# A minibinder along a strand of a Serratia OmpR/PhoB-type domain

The surface covered by this binder centred on an exposed β-strand of an OmpR/PhoB-type domain-containing protein from Serratia, flanked by a neighbouring strand and part of a helix. All structures here were computed rather than measured, so every effect on binding is a prediction.

Target sequence: MLMGIMKGEIYGFLIDEEILFDINKKRLIRFSDDTELRAVTISAVSLSVNLVRLLTLLLTSEKGVVVSKNDILNNVWEDNNLSSSSQRLWHAINELRRKLMAMGLSSDFISSVRDSGYFINNHKVTPLFYG

Starting binder, 94 residues: MEELKLLLIELFLEIFDVLSEDAEVELTFDDSGTFKIKFRNVSKEDIEKVIGIVSKLQKDIVKDNDDKFRPRIEFDFDGDDMEVEFRVEKDEDD

Modelled complex:
């Protein structure tokens, strides 16, 4: 459940003021400017529909609040087989971690709590809204 | 030069929009005038699309700039990864 989301449609999220998560385009884009190396880098990765849903759910949750496995499964996958879904969730989390690490985030940006769920570590996350 | 940077950013986004979901793309440019586009996890179909887009752009740059820019495009392959390097030399002695 996405309680606490501001009214209006969410466009995406800005993570650590560098990474744009664009929900409609299903992508992450990072902009970085290294004045020491005198270089500008722009990176992009695509996200599947399920990874967009997963990341959106985690980013809309309060910082440090664990999102339970059942809530994730219900929000991201409309599937009646919960036992096989634990493997599906594990794989989706790992794939999402890989995508986020390609953008320069650490592997623990998404942290797990054994037998409970997942949460986003303390990062600056700014929701972006239409209008 | 700023117009060329914008063109290359548009190229980067155009390429990214046609690639498979697993692809990762990175554009780097610095003050030497070198532009590098690095691709990871690309398929054969992805590679064909990139080559087509880059080749068309190379022709358009040469045509539109009266050979003032001498784009050089190099492809390096390493498994599922590909790197495209643009080396564009403009007349910097002005």
């Amino acid at each position: 459940m996405l309680m606490g989301i501001m009214k209006g449609e969410i466009y995406g999220f800005l993570i650590d003021e560098e990474i744009l998560f664009d929900i409609n385009k299903k992508r992450l884009i990072r902009f970085s400017d290294d004045t020491e190396l005198r270089a500008v880098t722009i990176s992009a990765v695509s996200l599947s529909v399920n990874l967009v849903r997963l990341l959106t759910l985690l980013l809309t949750s309060e910082k440090g609040v664990v999102v339970s496995k059942n809530d994730i499964l219900n929000n991201v996958w409309e599937d009646n087989n919960l036992s096989s879904s634990s493997q599906r969730l594990w794989h989706a989390i790992n794939e999402l971690r890989r995508k986020l690490m390609a953008m320069g985030l650490s592997s623990d940006f998404i942290s797990s709590v054994r037998d409970s769920g997942y949460f986003i570590n303390n990062h600056k996350v700014t929701p972006l809204f239409y209008g | 030069m700023e117009e060329l940077k914008l063109l290359l950013i548009e190229l980067f986004l155009e390429i990214f929009d046609v690639l498979s979901e697993d692809a990762e793309v990175e554009l780097t440019f610095d003050d030497s005038g070198t532009f590098k586009i690095k691709f990871r996890n690309v398929s054969k179909e992805d590679i064909e699309k990139v080559i087509g887009i880059v080749s068309k752009l190379q022709k358009d740059i040469v045509k539109d700039n009266d050979d003032k820019f001498r784009p050089r495009i190099e492809f390096d392959f390493d498994g599922d990864d590909m790197e495209v390097e643009f080396r564009v030399e403009k007349d910097e002695d002005d």

The binder's first strand paired with the target strand through backbone hydrogen bonds at target V40, I42 and A44. Its first helix lay against target I42 to S46 and R27. Each variant was compared with the incumbent, the best design up to that point. Substitutions always refer to the binder.

## 1. F29M and D30Y

In the binder's first strand, F29 made a backbone hydrogen bond with target V40, and D30 rested on target A39. Together, F29M and D30Y moved predicted binding upward, and the variant became the incumbent.

M29 kept the backbone bond and added packing against V40, while Y30 stayed on A39. Binder E26 also settled against target S43. A flexible methionine and an aromatic ring may suit this nonpolar stretch better than the original pair, though their contributions were not separated.

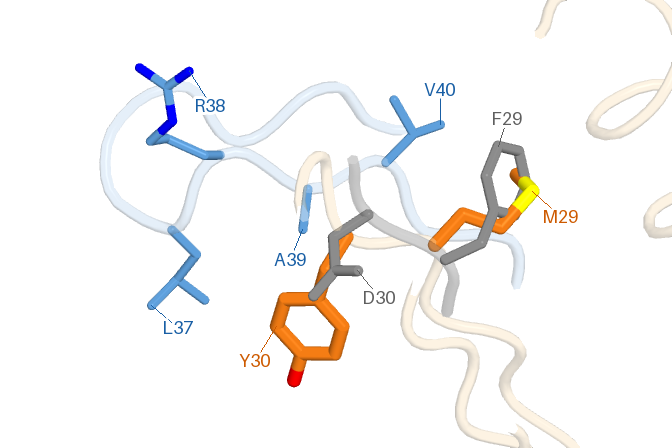
F29M and D30Y beside target L37, R38, A39 and V40, with old side chains gray, new ones orange and target residues blue. These views use one predicted model apiece and draw its polar contacts as dashes; only those that persist from model to model count as bonds in the text.

## 2. D22E and D31T

These loop substitutions flanked the first strand. D22 grazed target K99, while D31 met target R38 through packing, a backbone hydrogen bond and a salt bridge. The predicted effect of the pair was neutral, and it was not retained.

E22 lay near the like charge of target E95. T31 gave up the salt bridge but added a hydrogen bond to the R38 backbone, which may have compensated.

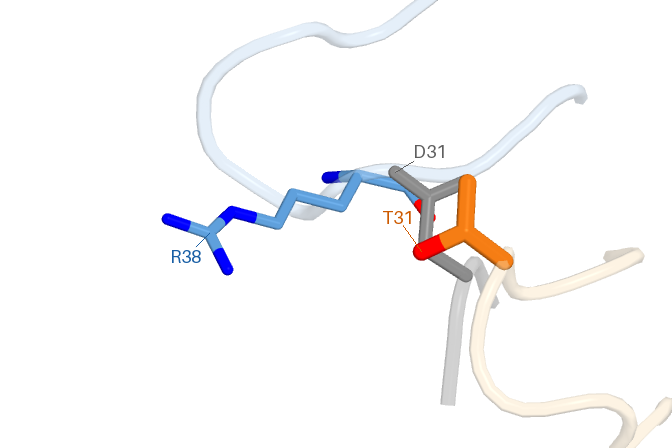
D31T beside target R38.

## 3. F16L

F16, in the first helix, lay across target R27, A44, V45 and S46. F16L was expected to leave the strength of the complex essentially unchanged, so the incumbent stood.

Leucine kept all these contacts except S46, and binder V25 now packed against target A44. The aromatic ring appeared dispensable.

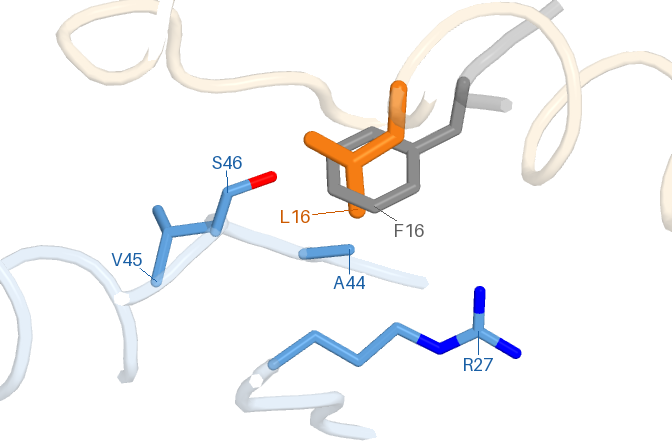
F16L among target R27, A44, V45 and S46.

## 4. D31S

This variant changed only the loop aspartate that formed a salt bridge with target R38. With D31S installed, the design was modelled as an equivalent binder and was set aside.

Serine preserved the packing and backbone pairing, and made further hydrogen bonds to R38. A neutral hydroxyl could apparently stand in for the charge, perhaps because water competes strongly with salt bridges at an interface's edge.

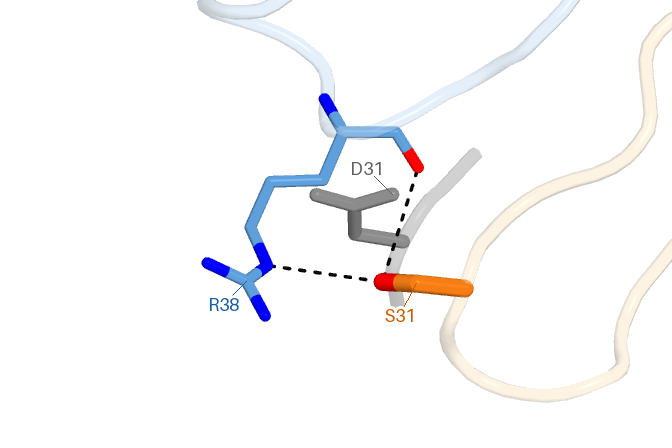
D31S beside target R38.

## 5. L27F and T28V

In the middle of the binder strand, L27 paired with the backbone of target I42, and T28 brushed target A39, V40 and T41. The two substitutions sent predicted binding downward and were discarded.

F27 packed on I42 and V28 on T41, but other contacts disappeared: the hydrogen bonds from binder E21 and E26 to target S48 and S43, and the packing of binder M29 on target V40. The bulkier ring may have shifted the strand, although the pair could not establish this.

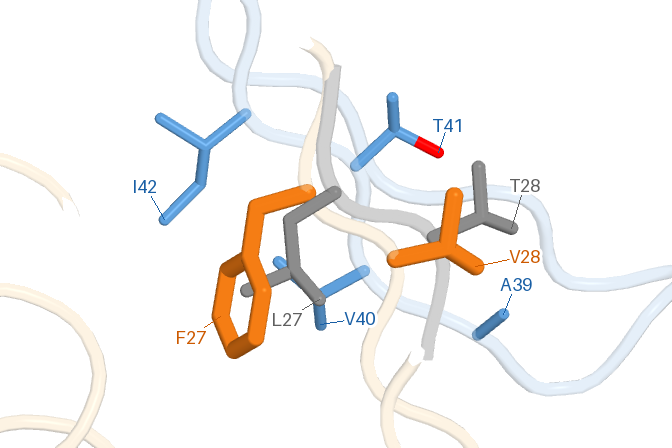
L27F and T28V along target A39, V40, T41 and I42.

## 6. L13M and E24L

Helix residue L13 only just reached target I29, and E24, at the start of the binder strand, lay against target V45. In the prediction the combination was neutral, leaving the incumbent in place.

M13 skimmed target R27, and L24 lay loosely near target A44, A102 and M103. Binder M29 lost its packing on target V40. Neither new side chain seated firmly, which may explain why the added hydrophobicity brought nothing.

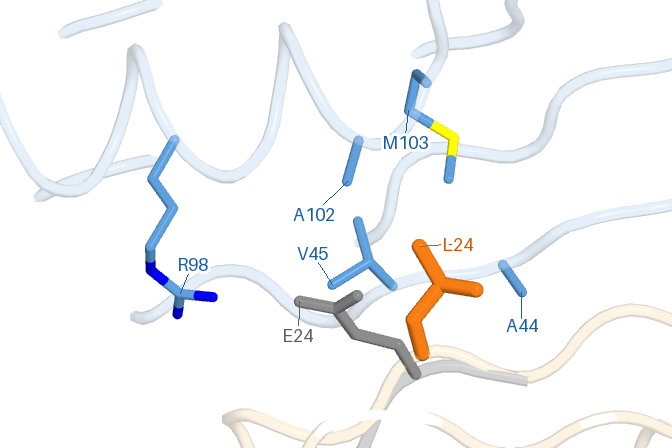
E24L near target A44, V45, R98, A102 and M103.

## 7. I9V and D31W

I9, in the first helix, made marginal contact with target I42, and loop residue D31 held its salt bridge to target R38. The complex was expected to be about as strong with I9V and D31W, and neither was kept.

V9 remained marginal. W31 kept the backbone bond and exchanged the salt bridge for packing across target T35 and R38, suggesting that this end of the interface had room for a large group without needing one.

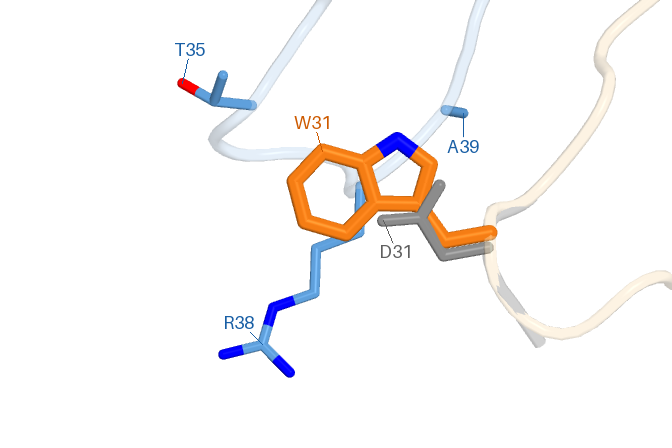
D31W beside target T35, R38 and A39.

## 8. L13F and E24I

The helix residue that grazed target I29 and the strand residue resting on target V45 were replaced again. With L13F and E24I, the design was predicted to be a superior binder, and it became the incumbent.

F13 packed against target R27 and I29, while I24 spanned target V45 and A102. Both made firmer contacts than methionine and leucine had in variant 6. A flat ring can lie along an arginine side chain, and β-branched isoleucine suits a strand, so either or both could account for the gain.

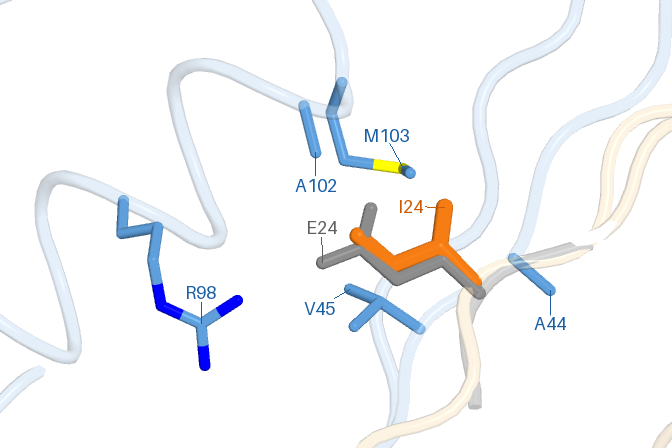
E24I near target A44, V45, R98, A102 and M103.

## 9. F13E and V25Y

Helix residue F13 covered target R27 and I29, and strand residue V25 paired with the backbone of target A44. Predicted binding fell sharply with F13E and V25Y, and the variant was rejected.

E13 formed salt bridges with target K25 and R27, Y25 kept the backbone bond, and the binder's nearby loop gained polar contacts. However, binder D17 lost its bridge to R27, and binder I9 and F12 lost packing on target I42 and S43, respectively. Removing the ring at 13, crowding position 25, or both may have unseated the helix.

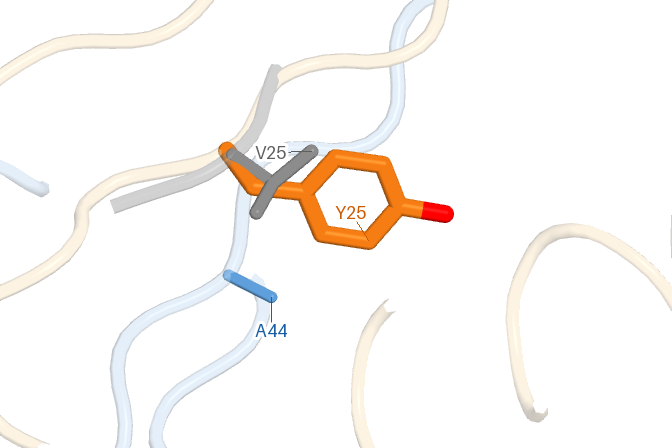
V25Y beside target A44.

## 10. A23L

A23, in the loop just before the binder strand, made only glancing contact with target A44, V45 and S46. A23L was predicted to be strongly unfavorable and was dropped.

Leucine made the same faint contacts, so the interface offered no explanation. One possibility is that the binder's own loop needed a small residue here.

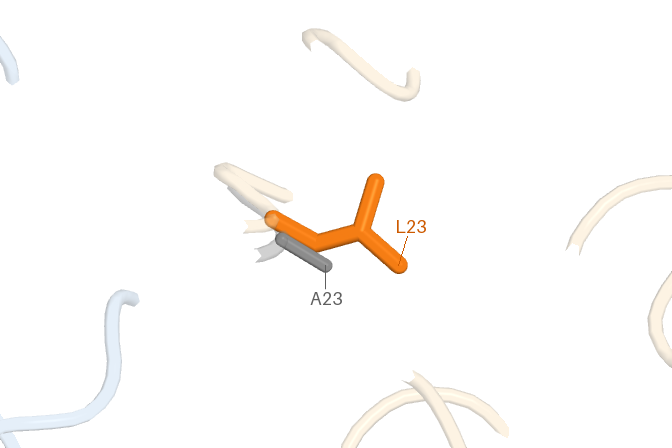
A23L, with no target residue close enough to be drawn.

## 11. F16L

Helix residue F16, still lying on target R27 and A44 to S46, was changed to leucine in the newer incumbent. No appreciable change in affinity was expected, and phenylalanine stayed.

L16 again lost only S46, and binder D22 gained a salt bridge to target R98. The tolerance seen in variant 3 thus held with F13 alongside.

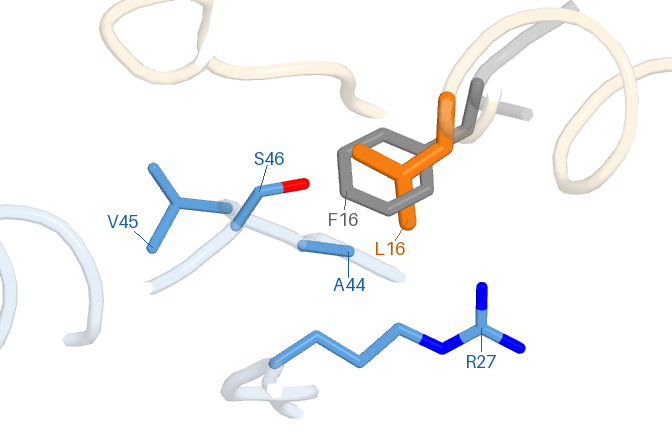
F16L among target R27, A44, V45 and S46.

## 12. F16E and T28V

F16 covered the same patch, and strand residue T28 now donated or accepted a hydrogen bond with target T41. Carrying F16E and T28V, the binder was modelled as equivalent to the incumbent, which remained.

E16 formed a salt bridge with target R27 and a hydrogen bond with S46 while packing on A44, plausibly offsetting the lost ring. V28 touched the target only lightly, and binder D22 bridged to target K99. The tolerance of T28V here pointed toward L27F as the likelier liability in variant 5.

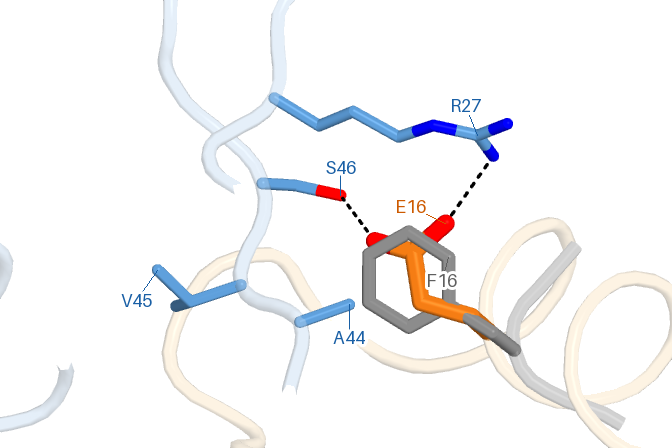
F16E among target R27, A44, V45 and S46.

## 13. F16V and T28F

The helix ring over target R27 and A44 to S46 was replaced together with the strand threonine bonded to target T41. Predicted binding showed no clear movement, and the pair was not adopted.

V16 reached only A44, and F28 packed on T41, which binder E26 ceased to contact. Binder L27 and M29 gained packing on target I42, and binder D22 bridged to target R98. Gains and losses may have balanced.

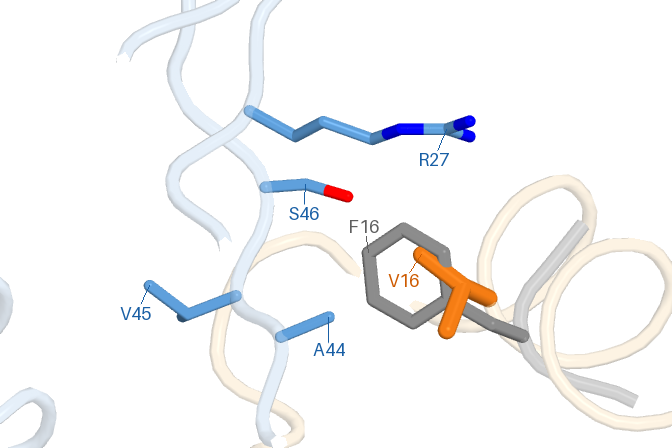
F16V near target R27, A44, V45 and S46.

## 14. I9T

In this incumbent, helix residue I9 packed against target I42. The prediction for I9T was neutral, and isoleucine was retained.

Threonine made only slight contact with I42. Together with the valine of variant 7, this suggested that position 9 was peripheral and contributed little.

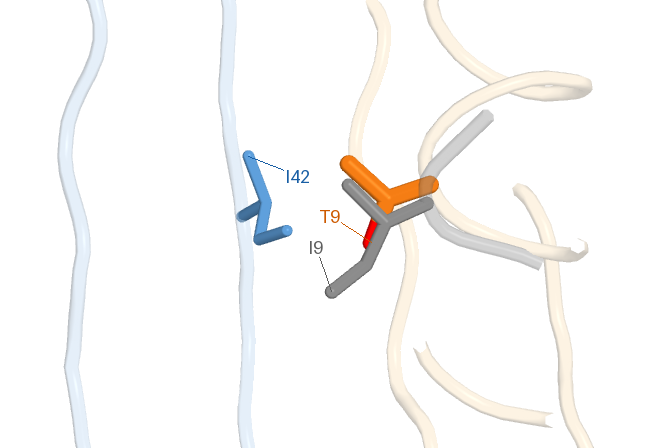
I9T beside target I42.

## 15. L27T

This substitution changed only the central strand leucine paired with the backbone of target I42. L27T was expected to weaken the complex and was discarded.

The backbone bond survived, and both T27 and binder M29 packed on I42, so the contacts did not account for the loss. Since larger phenylalanine had also appeared in a variant predicted to be weaker, leucine may have had the size and hydrophobicity needed to support the strand within the binder.

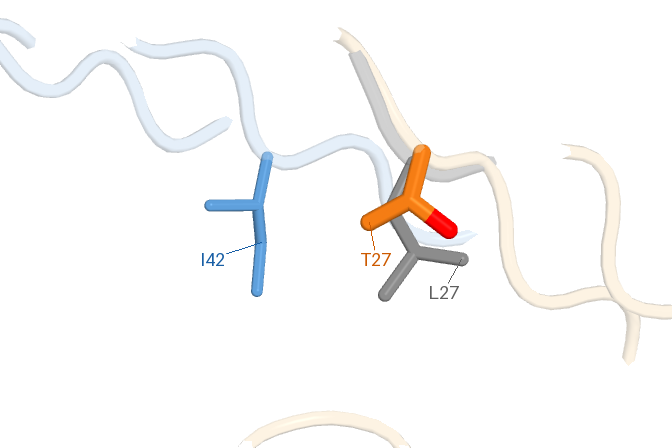
L27T beside target I42.

## 16. E26K and D31E

Strand residue E26 packed on target T41 and S43 and hydrogen bonded to the latter, while loop residue D31 bridged to target R38. With both replaced, the design was computed to bind about equally well, and the incumbent stood.

K26 kept only the T41 packing, and binder T28 lost its hydrogen bond to that residue. E31 reproduced the contacts of aspartate. The side-chain hydrogen bonds along this face of the strand therefore seemed expendable.

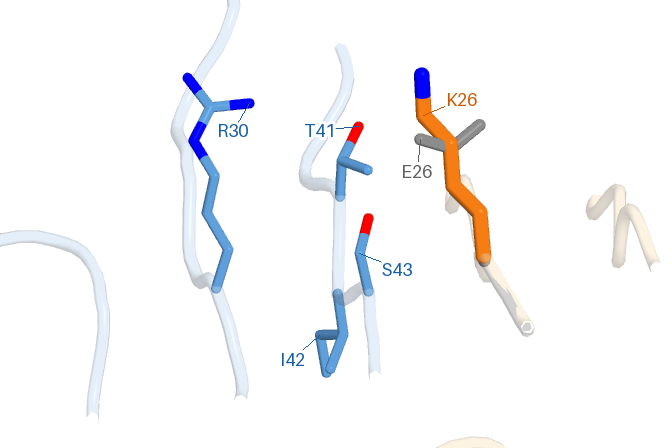
E26K near target R30, T41, I42 and S43.

## 17. F12M

F12, in the first helix, pressed against target I42, S43 and A44. F12M shifted predicted binding upward, and this variant became the incumbent.

Methionine kept I42 and S43 but gave up A44, while neighbouring binder F13 gained contact with I42. The slimmer, more flexible side chain probably let the adjacent ring settle onto the target strand.

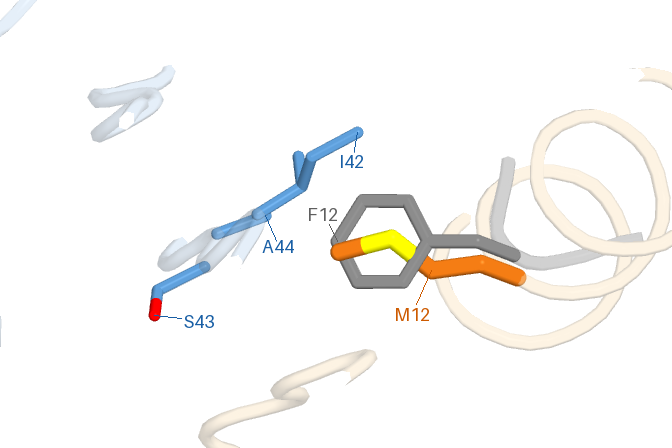
F12M against target I42, S43 and A44.

## 18. F16L and R40A

Helix residue F16 still covered target R27 and A44 to S46, and R40, in the binder's second strand, grazed target A102. F16L with R40A was judged neutral for predicted binding and was not carried forward.

L16 once more lost S46, and A40 made no lasting target contact. Binder M12 and F13 also lost their packing on target S43 and I42, respectively. That this carried no clear cost cautioned against attributing the previous gain to the F13 contact alone.

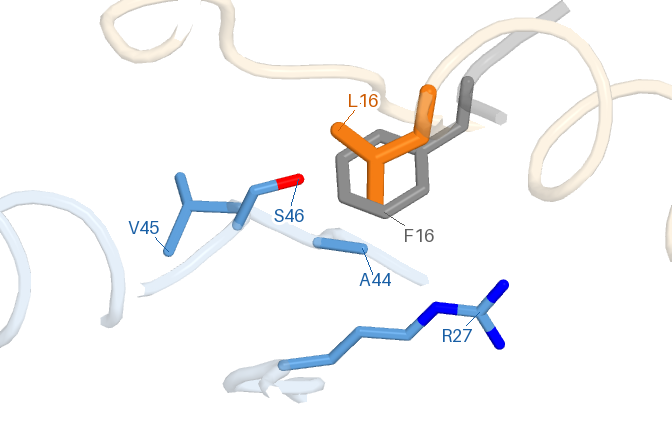
F16L among target R27, A44, V45 and S46.

## What the target wants from a binder

The best design was variant 17, carrying F12M, L13F, E24I, F29M and D30Y. It was predicted to bind far better than the starting design, with a confidently modelled interface.

Final binder: MEELKLLLIELMFEIFDVLSEDAIVELTMYDSGTFKIKFRNVSKEDIEKVIGIVSKLQKDIVKDNDDKFRPRIEFDFDGDDMEVEFRVEKDEDD

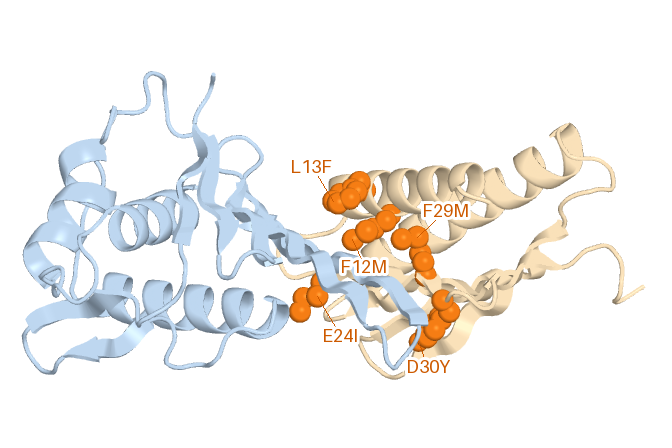
The final complex, with the target pale blue, the binder pale orange and side chains that differ from the start as orange spheres.

The predictions favored a strand whose backbone, at binder positions 25, 27, 29 and 31, paired with target A44, I42, V40 and R38, surrounded by well-fitted hydrophobic side chains. In the helix, these were flexible methionine at 12 over target I42 and S43, and an aromatic ring at 13 over target R27, I29 and I42. In the strand, they were isoleucine at 24 between target V45 and A102, methionine at 29 on target V40, and tyrosine at 30 on target A39. Only F12M was isolated; the others were supported as pairs.

Binder positions 9, 16, 22, 26, 28 and 31 tolerated change, even though position 16 made broad contact, and new salt bridges brought no predicted gain. The predictions favored keeping alanine at 23 and leucine at 27, and avoiding the combination of an acidic residue at 13 with a bulky ring at 25.